Mutating a nanobody against a phage protein

The target is a phage protein from Cyclobacteriaceae, with the sequence: MISEKELKELKARLPYGYFKKTIEKSGMSERSVAYFFSGQSYNLDIHAAAIQVADEYEELKAVKLKRKNAVSHG

The starting nanobody, numbered sequentially along its chain, is: QVQLAESGGGLVQPGGSLRLSCSASGGISRITYMGWYRQAPGKQRELVASIIGYRSPRTNYADSVKGRFTISRDNVEKRVYLEMNNLKPEDTAVYYCNARVNGVNYWGQGTQVTVSS

A model of the two together, with the target as the first chain:
Amino acid sequence: MISEKELKELKARLPYGYFKKTIEKSGMSERSVAYFFSGQSYNLDIHAAAIQVADEYEELKAVKLKRKNAVSHG
Amino acid sequence: QVQLAESGGGLVQPGGSLRLSCSASGGISRITYMGWYRQAPGKQRELVASIIGYRSPRTNYADSVKGRFTISRDNVEKRVYLEMNNLKPEDTAVYYCNARVNGVNYWGQGTQVTVSS
Repeated sequence: MISEKELKELKARLPYGYFKKTIEKSGMSERSVAYFFSGQSYNLDIHAAAIQVADEYEELKAVKLKRKNAVSHG
Repeated sequence: QVQLAESGGGLVQPGGSLRLSCSASGGISRITYMGWYRQAPGKQRELVASIIGYRSPRTNYADSVKGRFTISRDNVEKRVYLEMNNLKPEDTAVYYCNARVNGVNYWGQGTQVTVSS
């Protein structure tokens, strides 16, 4: 089960387009994914998919930051 | 396809400690959900501990093992560990590593943990 606070914290990590990405990664229906993000239900596959989307986004931002810093040295 | 291999099981006295390890192999670079389950003879397989994510991982434990068991993972290598302390005879079971990837469960072959004097 995910708390309202945990869910809010997860949502804050997610990129634009997270809803569609979560559907794709979880293999779950649009309705089920919507219920998870609204806090109306809990599903492990959706929870894991959403965390994967967030983790990948944070990794992408970290790579872009490294690239920006390397270019701006001088 | 993900393949899981457990190690670290064995025979230990009550109060003892064991560390289980699970390695994942296959064409997948990252596994968001991993867990440990156990099954004693004549009983249903039950969740022992799970870990979700790798940057700020969320852990979960069965009540019967809280404070005694710790799940962790190696973010660079696709490994998950279960550190088991203060082992009791009721912890005797086959322990299975689990990974859930794109809605599909993968299981290891299991490793026997026996707690007996």

All structures and binding effects here are computed, not measured.

Problem: Is predicted binding stronger or weaker with Val101→Gln, in the binder's CDR3 loop?

Solution: Much stronger. Valine has no lasting contact, whereas glutamine's longer, polar side chain hydrogen-bonds to target Gln52. Elsewhere, binder Tyr54, Arg58 and Gly103 gain bonds to target Glu59, Glu9 and Lys25 respectively, though Arg58 leaves target Met1 and His47. This variant becomes the template, the best design so far, on which further mutations are made.

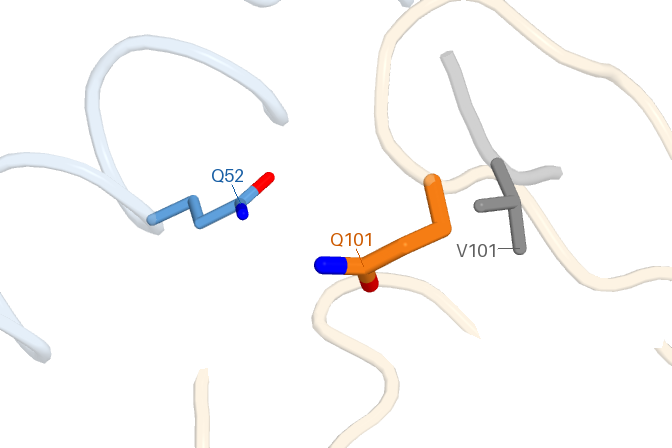
Val101→Gln beside target Gln52, with the old side chain gray, the new one orange and target residues blue. Here and below, any dashes link polar atoms that lie close in one sampled model; the discussion ignores those that don't recur across predictions.

Problem: What is the likely effect of Arg30→Ile, in CDR1?

Solution: A large predicted loss in binding. Uncharged isoleucine gives up arginine's salt bridge with target Glu59 and finds no new partner. Binder Arg55 and Arg58 also lose their bridges to target Glu58 and Glu9, so the cost may reflect a wider disturbance of this template.

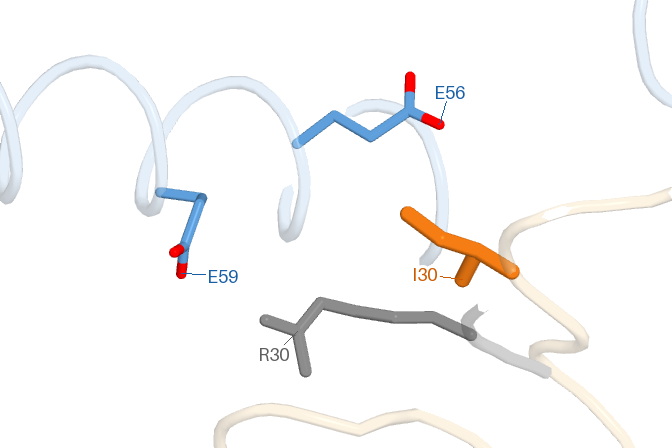
Arg30→Ile with target Glu56 and Glu59.

Problem: Does Asn102→Trp, in CDR3, leave binding intact?

Solution: No, it impairs predicted binding. Tryptophan lies against target Glu24 and Lys25 but gives up asparagine's hydrogen bond to target Gln52. Its binder neighbours Gln101 and Gly103 lose their hydrogen bonds too, suggesting that the bulky ring displaces the loop.

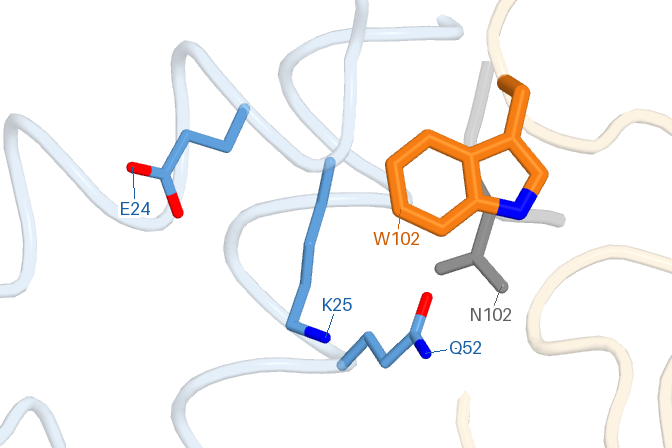
Asn102→Trp with target Glu24, Lys25 and Gln52.

Problem: Does Thr32→Val + Met34→Trp + Asn102→Asp bind more tightly than the template?

Solution: Yes, it is predicted to. In CDR1, Val32 covers target Ala48, Ile51 and Gln52 as the similarly shaped threonine does, and position 34 stays out of regular contact. In CDR3, Asp102 keeps the hydrogen bond to target Gln52, adds a backbone bond to it and forms a salt bridge with target Lys25. That may outweigh the nearby negative charge of target Glu56 and the loss of binder Gln101's hydrogen bond, but no single mutation can be credited. All three enter the template.

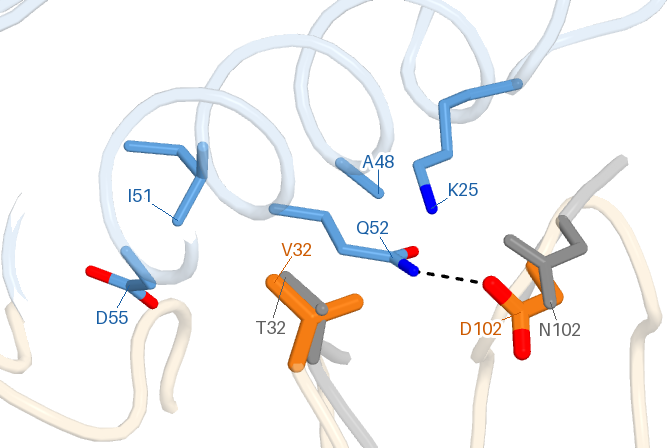
Thr32→Val + Asn102→Asp with target Lys25, Ala48, Ile51, Gln52 and Asp55.

Problem: Is Ile52→Val, in CDR2, a neutral change?

Solution: No, it is predicted to be highly detrimental. Isoleucine rests on His47, Ala48 and Ile51 of a target helix, and with valine the binder cannot be placed reliably. This largely nonpolar patch may need the longer side chain's reach.

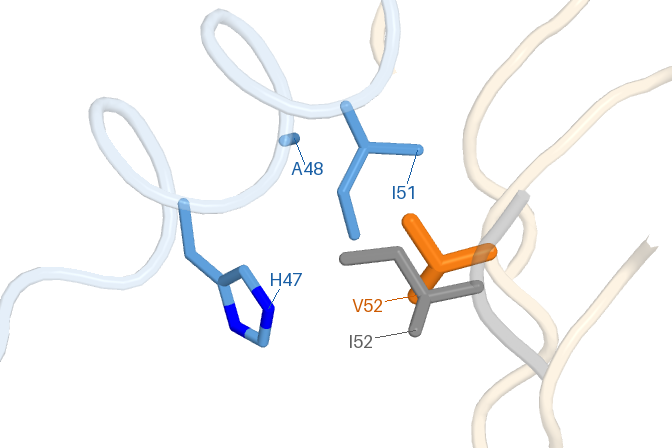
Ile52→Val with target His47, Ala48 and Ile51.

Problem: Which word fits the predicted binding of Gly103→Tyr, in CDR3: stronger or weaker?

Solution: Weaker, by a wide margin. Tyrosine trades glycine's backbone-to-backbone hydrogen bond with target Lys25 for packing along target Lys25, Ser26 and Gly27. Binder Asp102 also loses its salt bridge and backbone bond. Glycine's small size and flexibility probably let the loop sit close.

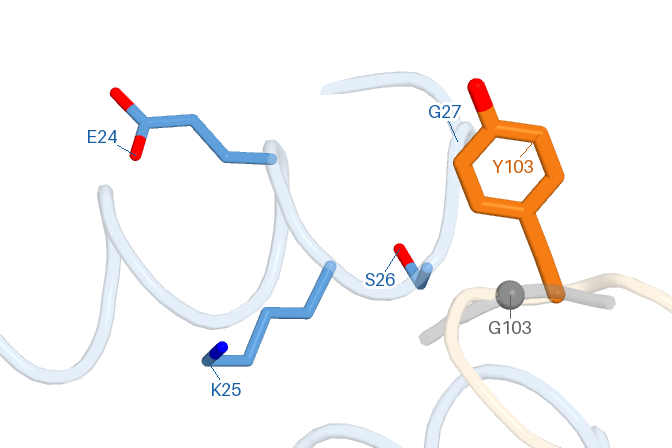
Gly103→Tyr with target Glu24, Lys25, Ser26 and Gly27.

Problem: What should we expect from Ile52→Leu?

Solution: No real change in predicted binding. Leucine, equal in size but differently branched, still meets target His47, Ala48 and Ile51, and binder Gln101 regains its hydrogen bond to target Gln52. The template keeps isoleucine.

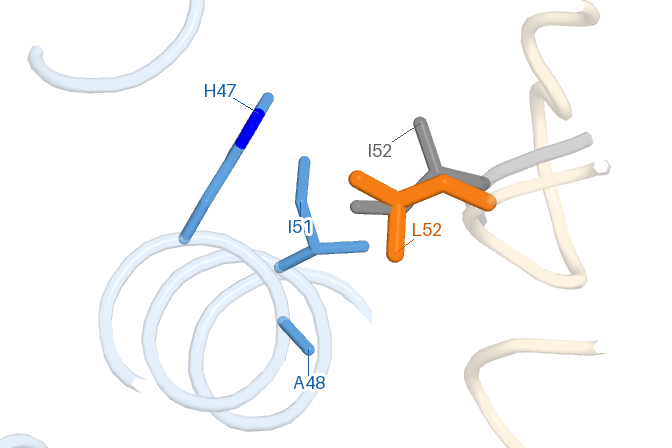
Ile52→Leu with target His47, Ala48 and Ile51.

Problem: Does binding survive Val32→Ala unharmed?

Solution: No, modelled binding weakens. Valine spans target Ala48, Ile51 and Gln52, while alanine reaches only Ala48. The lost packing apparently matters more than the return of binder Gln101's hydrogen bond.

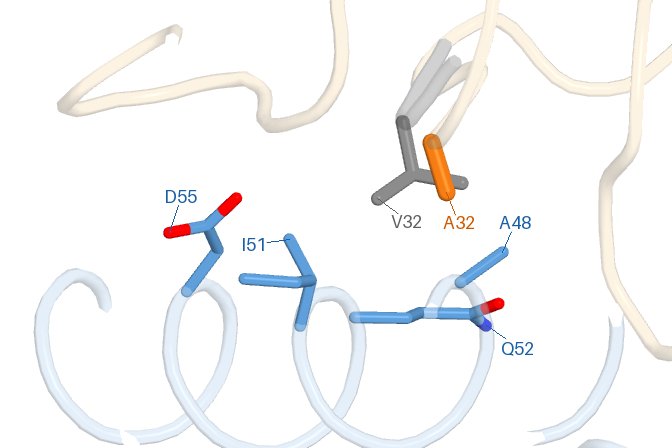
Val32→Ala with target Ala48, Ile51, Gln52 and Asp55.

Problem: Does the Val32→Gln variant hold the target more tightly than the template does?

Solution: No, predicted binding is far weaker, and no dependable arrangement of the complex emerges. Glutamine may be too long and polar for the spot that valine fills against target Ala48 and Ile51.

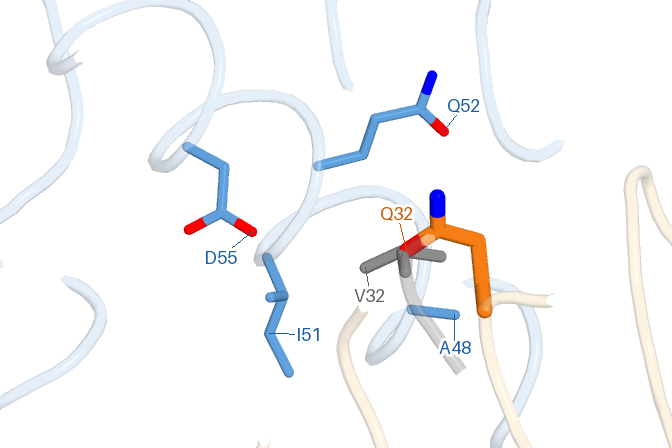
Val32→Gln with target Ala48, Ile51, Gln52 and Asp55.

Problem: Is Gln101→Leu neutral as far as binding goes?

Solution: No, the computed loss is large. Both residues merely graze target Gln52, so local contacts do not explain it. Farther away, binder Tyr54 and Arg55 lose their hold on target Asp55, hinting that position 101 affects how the whole binder sits.

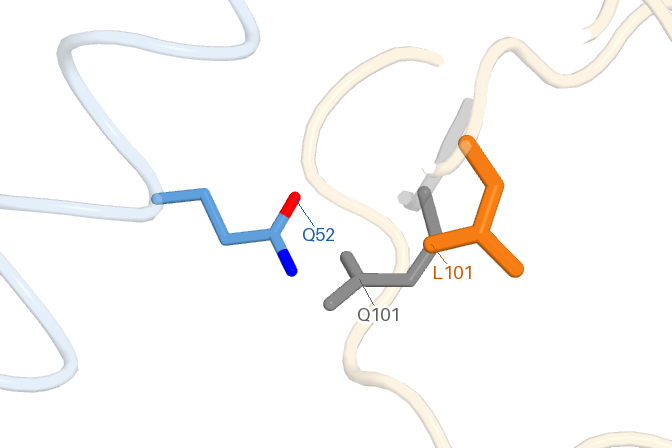
Gln101→Leu with target Gln52.

Problem: Does Arg55→Lys, in CDR2, make predicted binding stronger or weaker?

Solution: Weaker. Arginine lies against target Asp55 and Glu58 and forms a salt bridge with the latter. Lysine keeps only the packing against Asp55. The charge is unchanged, so arginine's reach and broad tip probably make the difference.

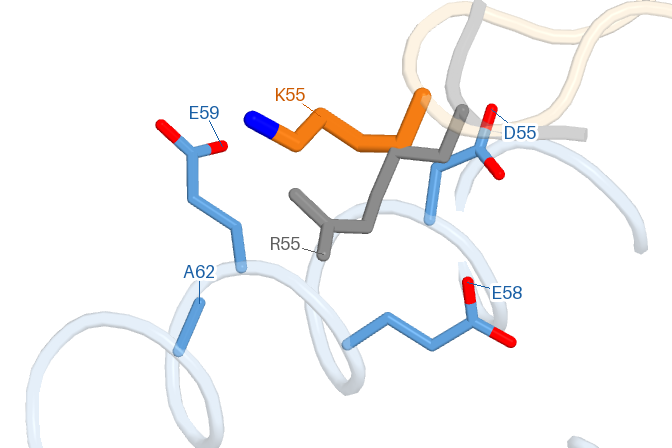
Arg55→Lys with target Asp55, Glu58, Glu59 and Ala62.

Problem: What is the likely effect of Tyr54→Phe + Arg58→Pro + Arg100→Met, across CDR2 and CDR3?

Solution: A large predicted loss, with the binder's position left uncertain. In the template, Tyr54 touches target Asp55 and makes a backbone hydrogen bond to it, while binder Arg58 and Arg100 form salt bridges with target Glu6 and Asp45. Removing those positive charges is a plausible cause, but the trial cannot separate the mutations.

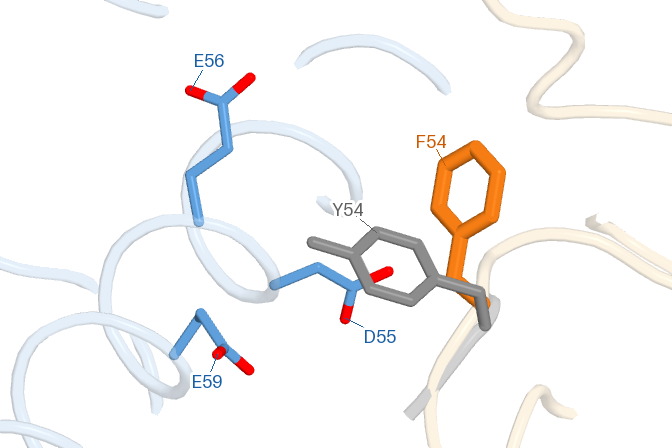
Tyr54→Phe with target Asp55, Glu56 and Glu59.

Problem: Does Arg30→Ile, made on the present template, leave binding intact?

Solution: Yes, and it improves predicted binding. As before, the salt bridge to target Glu59 disappears and isoleucine makes no lasting contact, so its own contacts do not explain the reversal. The template now carries Val32, Trp34 and Asp102, which may make that bridge dispensable. Ile30 is carried forward.

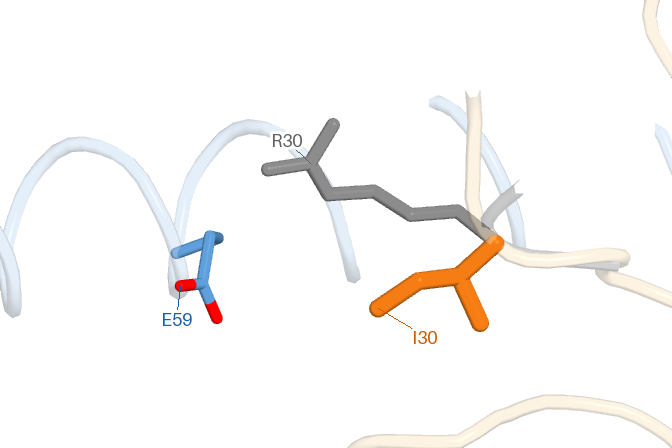
Arg30→Ile with target Glu59.

Problem: Does Arg55→Asn + Asp102→Tyr + Gly103→Asp bind more tightly than this template?

Solution: No, computed binding is much weaker, and the complex has no trustworthy geometry. The mutations remove the charges that pair binder Arg55 with target Glu59, its current partner, and binder Asp102 with target Lys25. They also replace the glycine bonded to that lysine's backbone. Any of these could contribute.

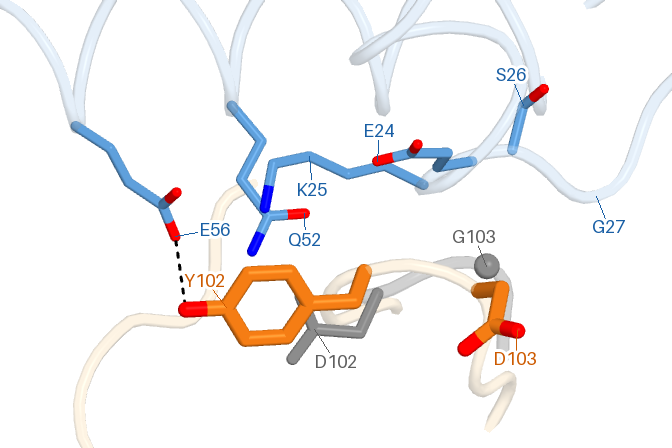
Asp102→Tyr + Gly103→Asp with target residues including Lys25, Gln52 and Glu56.

Problem: Is Gly53→Asn + Tyr54→Asn + Arg55→Val, all in CDR2, a neutral change?

Solution: No, it is predicted to do severe harm, leaving no clear binding position. In the template, Gly53 brushes target Ile51 and Asp55, while binder Tyr54 and Arg55 engage the acidic stretch of that helix. Losing the ring and the positive charge together probably spoils the match, though the blame cannot be apportioned.

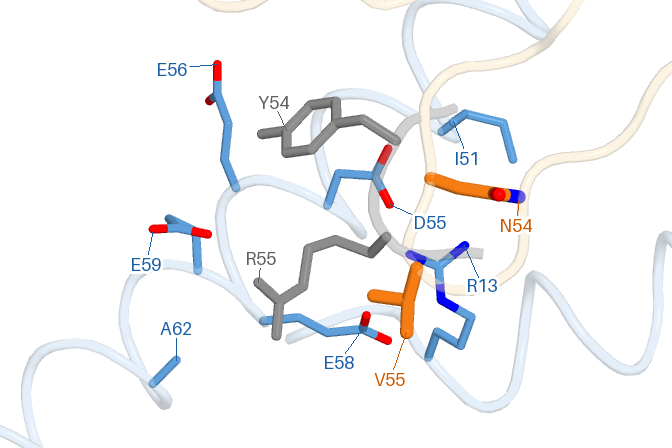
Tyr54→Asn + Arg55→Val, laid onto the earlier design's pose, with target residues including Ile51, Asp55, Glu58 and Glu59.

Problem: Stronger or weaker: how does predicted binding respond to Arg100→Tyr, in CDR3?

Solution: It is far weaker, and the binder's placement becomes doubtful. Arginine leans on target Leu44 and forms a salt bridge with target Asp45. Tyrosine could offer packing but no positive charge, which suggests that the bridge matters.

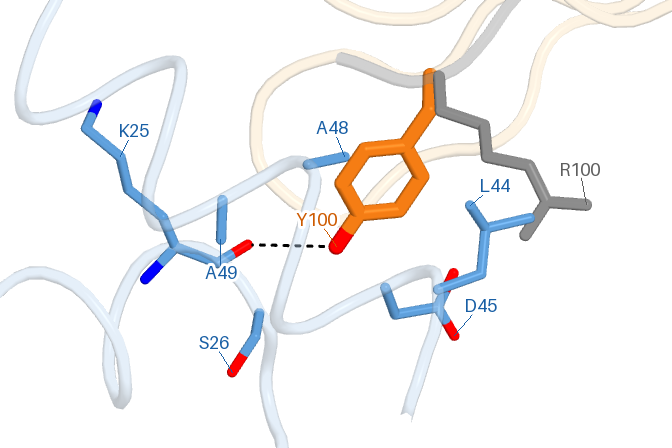
Arg100→Tyr with target residues including Leu44, Asp45 and Ala48.

Problem: What is Tyr33→Val, in CDR1, likely to do?

Solution: It sharply reduces predicted binding. Tyrosine rests against target Leu44, and with valine no convincing complex is found. Valine is hydrophobic but presumably too short to stand in for the broad ring.

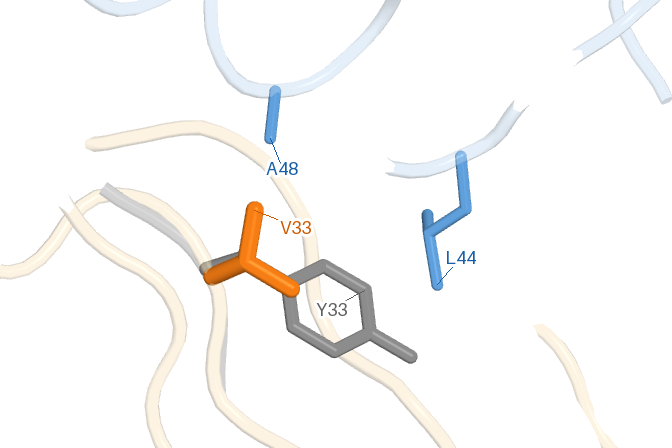
Tyr33→Val with target Leu44 and Ala48.

Problem: Does Ile52→Leu, made on the present template, leave binding intact?

Solution: No, this time it badly impairs predicted binding. Leucine still meets target His47, Ala48 and Ile51, but other contacts shift. Binder Val32 exchanges target Ala48 for Asp55, binder Arg55 leaves that aspartate, and binder Arg58 loses a salt bridge with target Glu9. With Ile30 in the template, leucine's shape may push the binder into a poorer fit, despite some new packing against target Glu56 and Glu59.

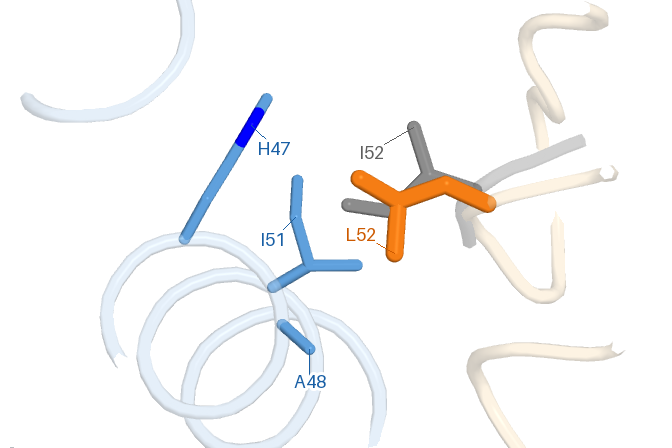
Ile52→Leu with target His47, Ala48 and Ile51.

Problem: Does Val32→Leu + Arg100→Tyr + Asp102→Phe bind more tightly than the template?

Solution: No, expected binding is far weaker, with no reliable placement. The binder loses its charged partners for target Asp45 and Lys25 and gains bulk where valine meets target Ala48 and Ile51. Arg100→Tyr is very damaging alone, so the effects of the other two remain unclear.

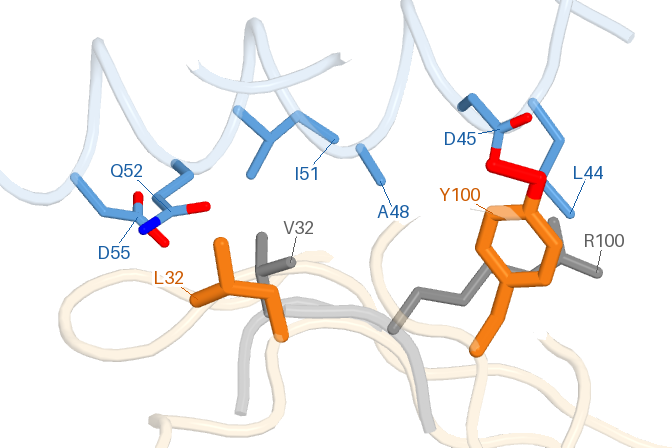
Val32→Leu + Arg100→Tyr with target residues including Leu44, Asp45, Ala48 and Ile51.

The best design overall carries Arg30→Ile + Thr32→Val + Met34→Trp + Val101→Gln + Asn102→Asp. It is predicted to bind far better than the starting nanobody, with moderate confidence in the modelled interface.

Its sequence is: QVQLAESGGGLVQPGGSLRLSCSASGGISIIVYWGWYRQAPGKQRELVASIIGYRSPRTNYADSVKGRFTISRDNVEKRVYLEMNNLKPEDTAVYYCNARQDGVNYWGQGTQVTVSS

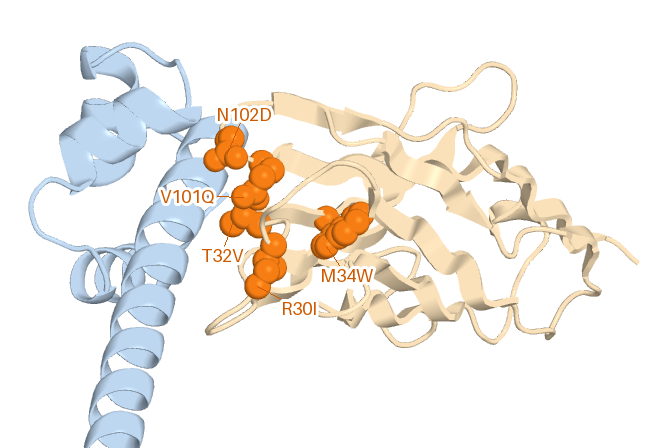
The final complex, with the target pale blue, the binder pale orange and side chains that differ from the start as orange spheres.

What, then, does this target want from a binder? The predictions favor closely fitted nonpolar side chains over target Leu44, Ala48 and Ile51: compact valine at binder position 32, tyrosine's ring at 33 and isoleucine at 52. Around that patch they favor complementary charges, with binder Arg55 near target Glu58 and Glu59, binder Arg100 at target Asp45, and binder Asp102 at target Lys25 and Gln52. Binder Tyr54 holds target Asp55, and binder Arg58 pairs with target Glu6 and Glu9, although these two, like Asp102, are tested only in combinations. In CDR3, the predictions also prefer polar glutamine at 101 and glycine at 103.

They disfavor alanine or glutamine at 32, shorter side chains at 33 and 52, lysine at 55, loss of the charge at 100, and bulky rings at 102 or 103. Arg30→Ile and Ile52→Leu each fare differently on different templates, so a mutation's predicted effect needs checking again whenever the rest of the binder changes.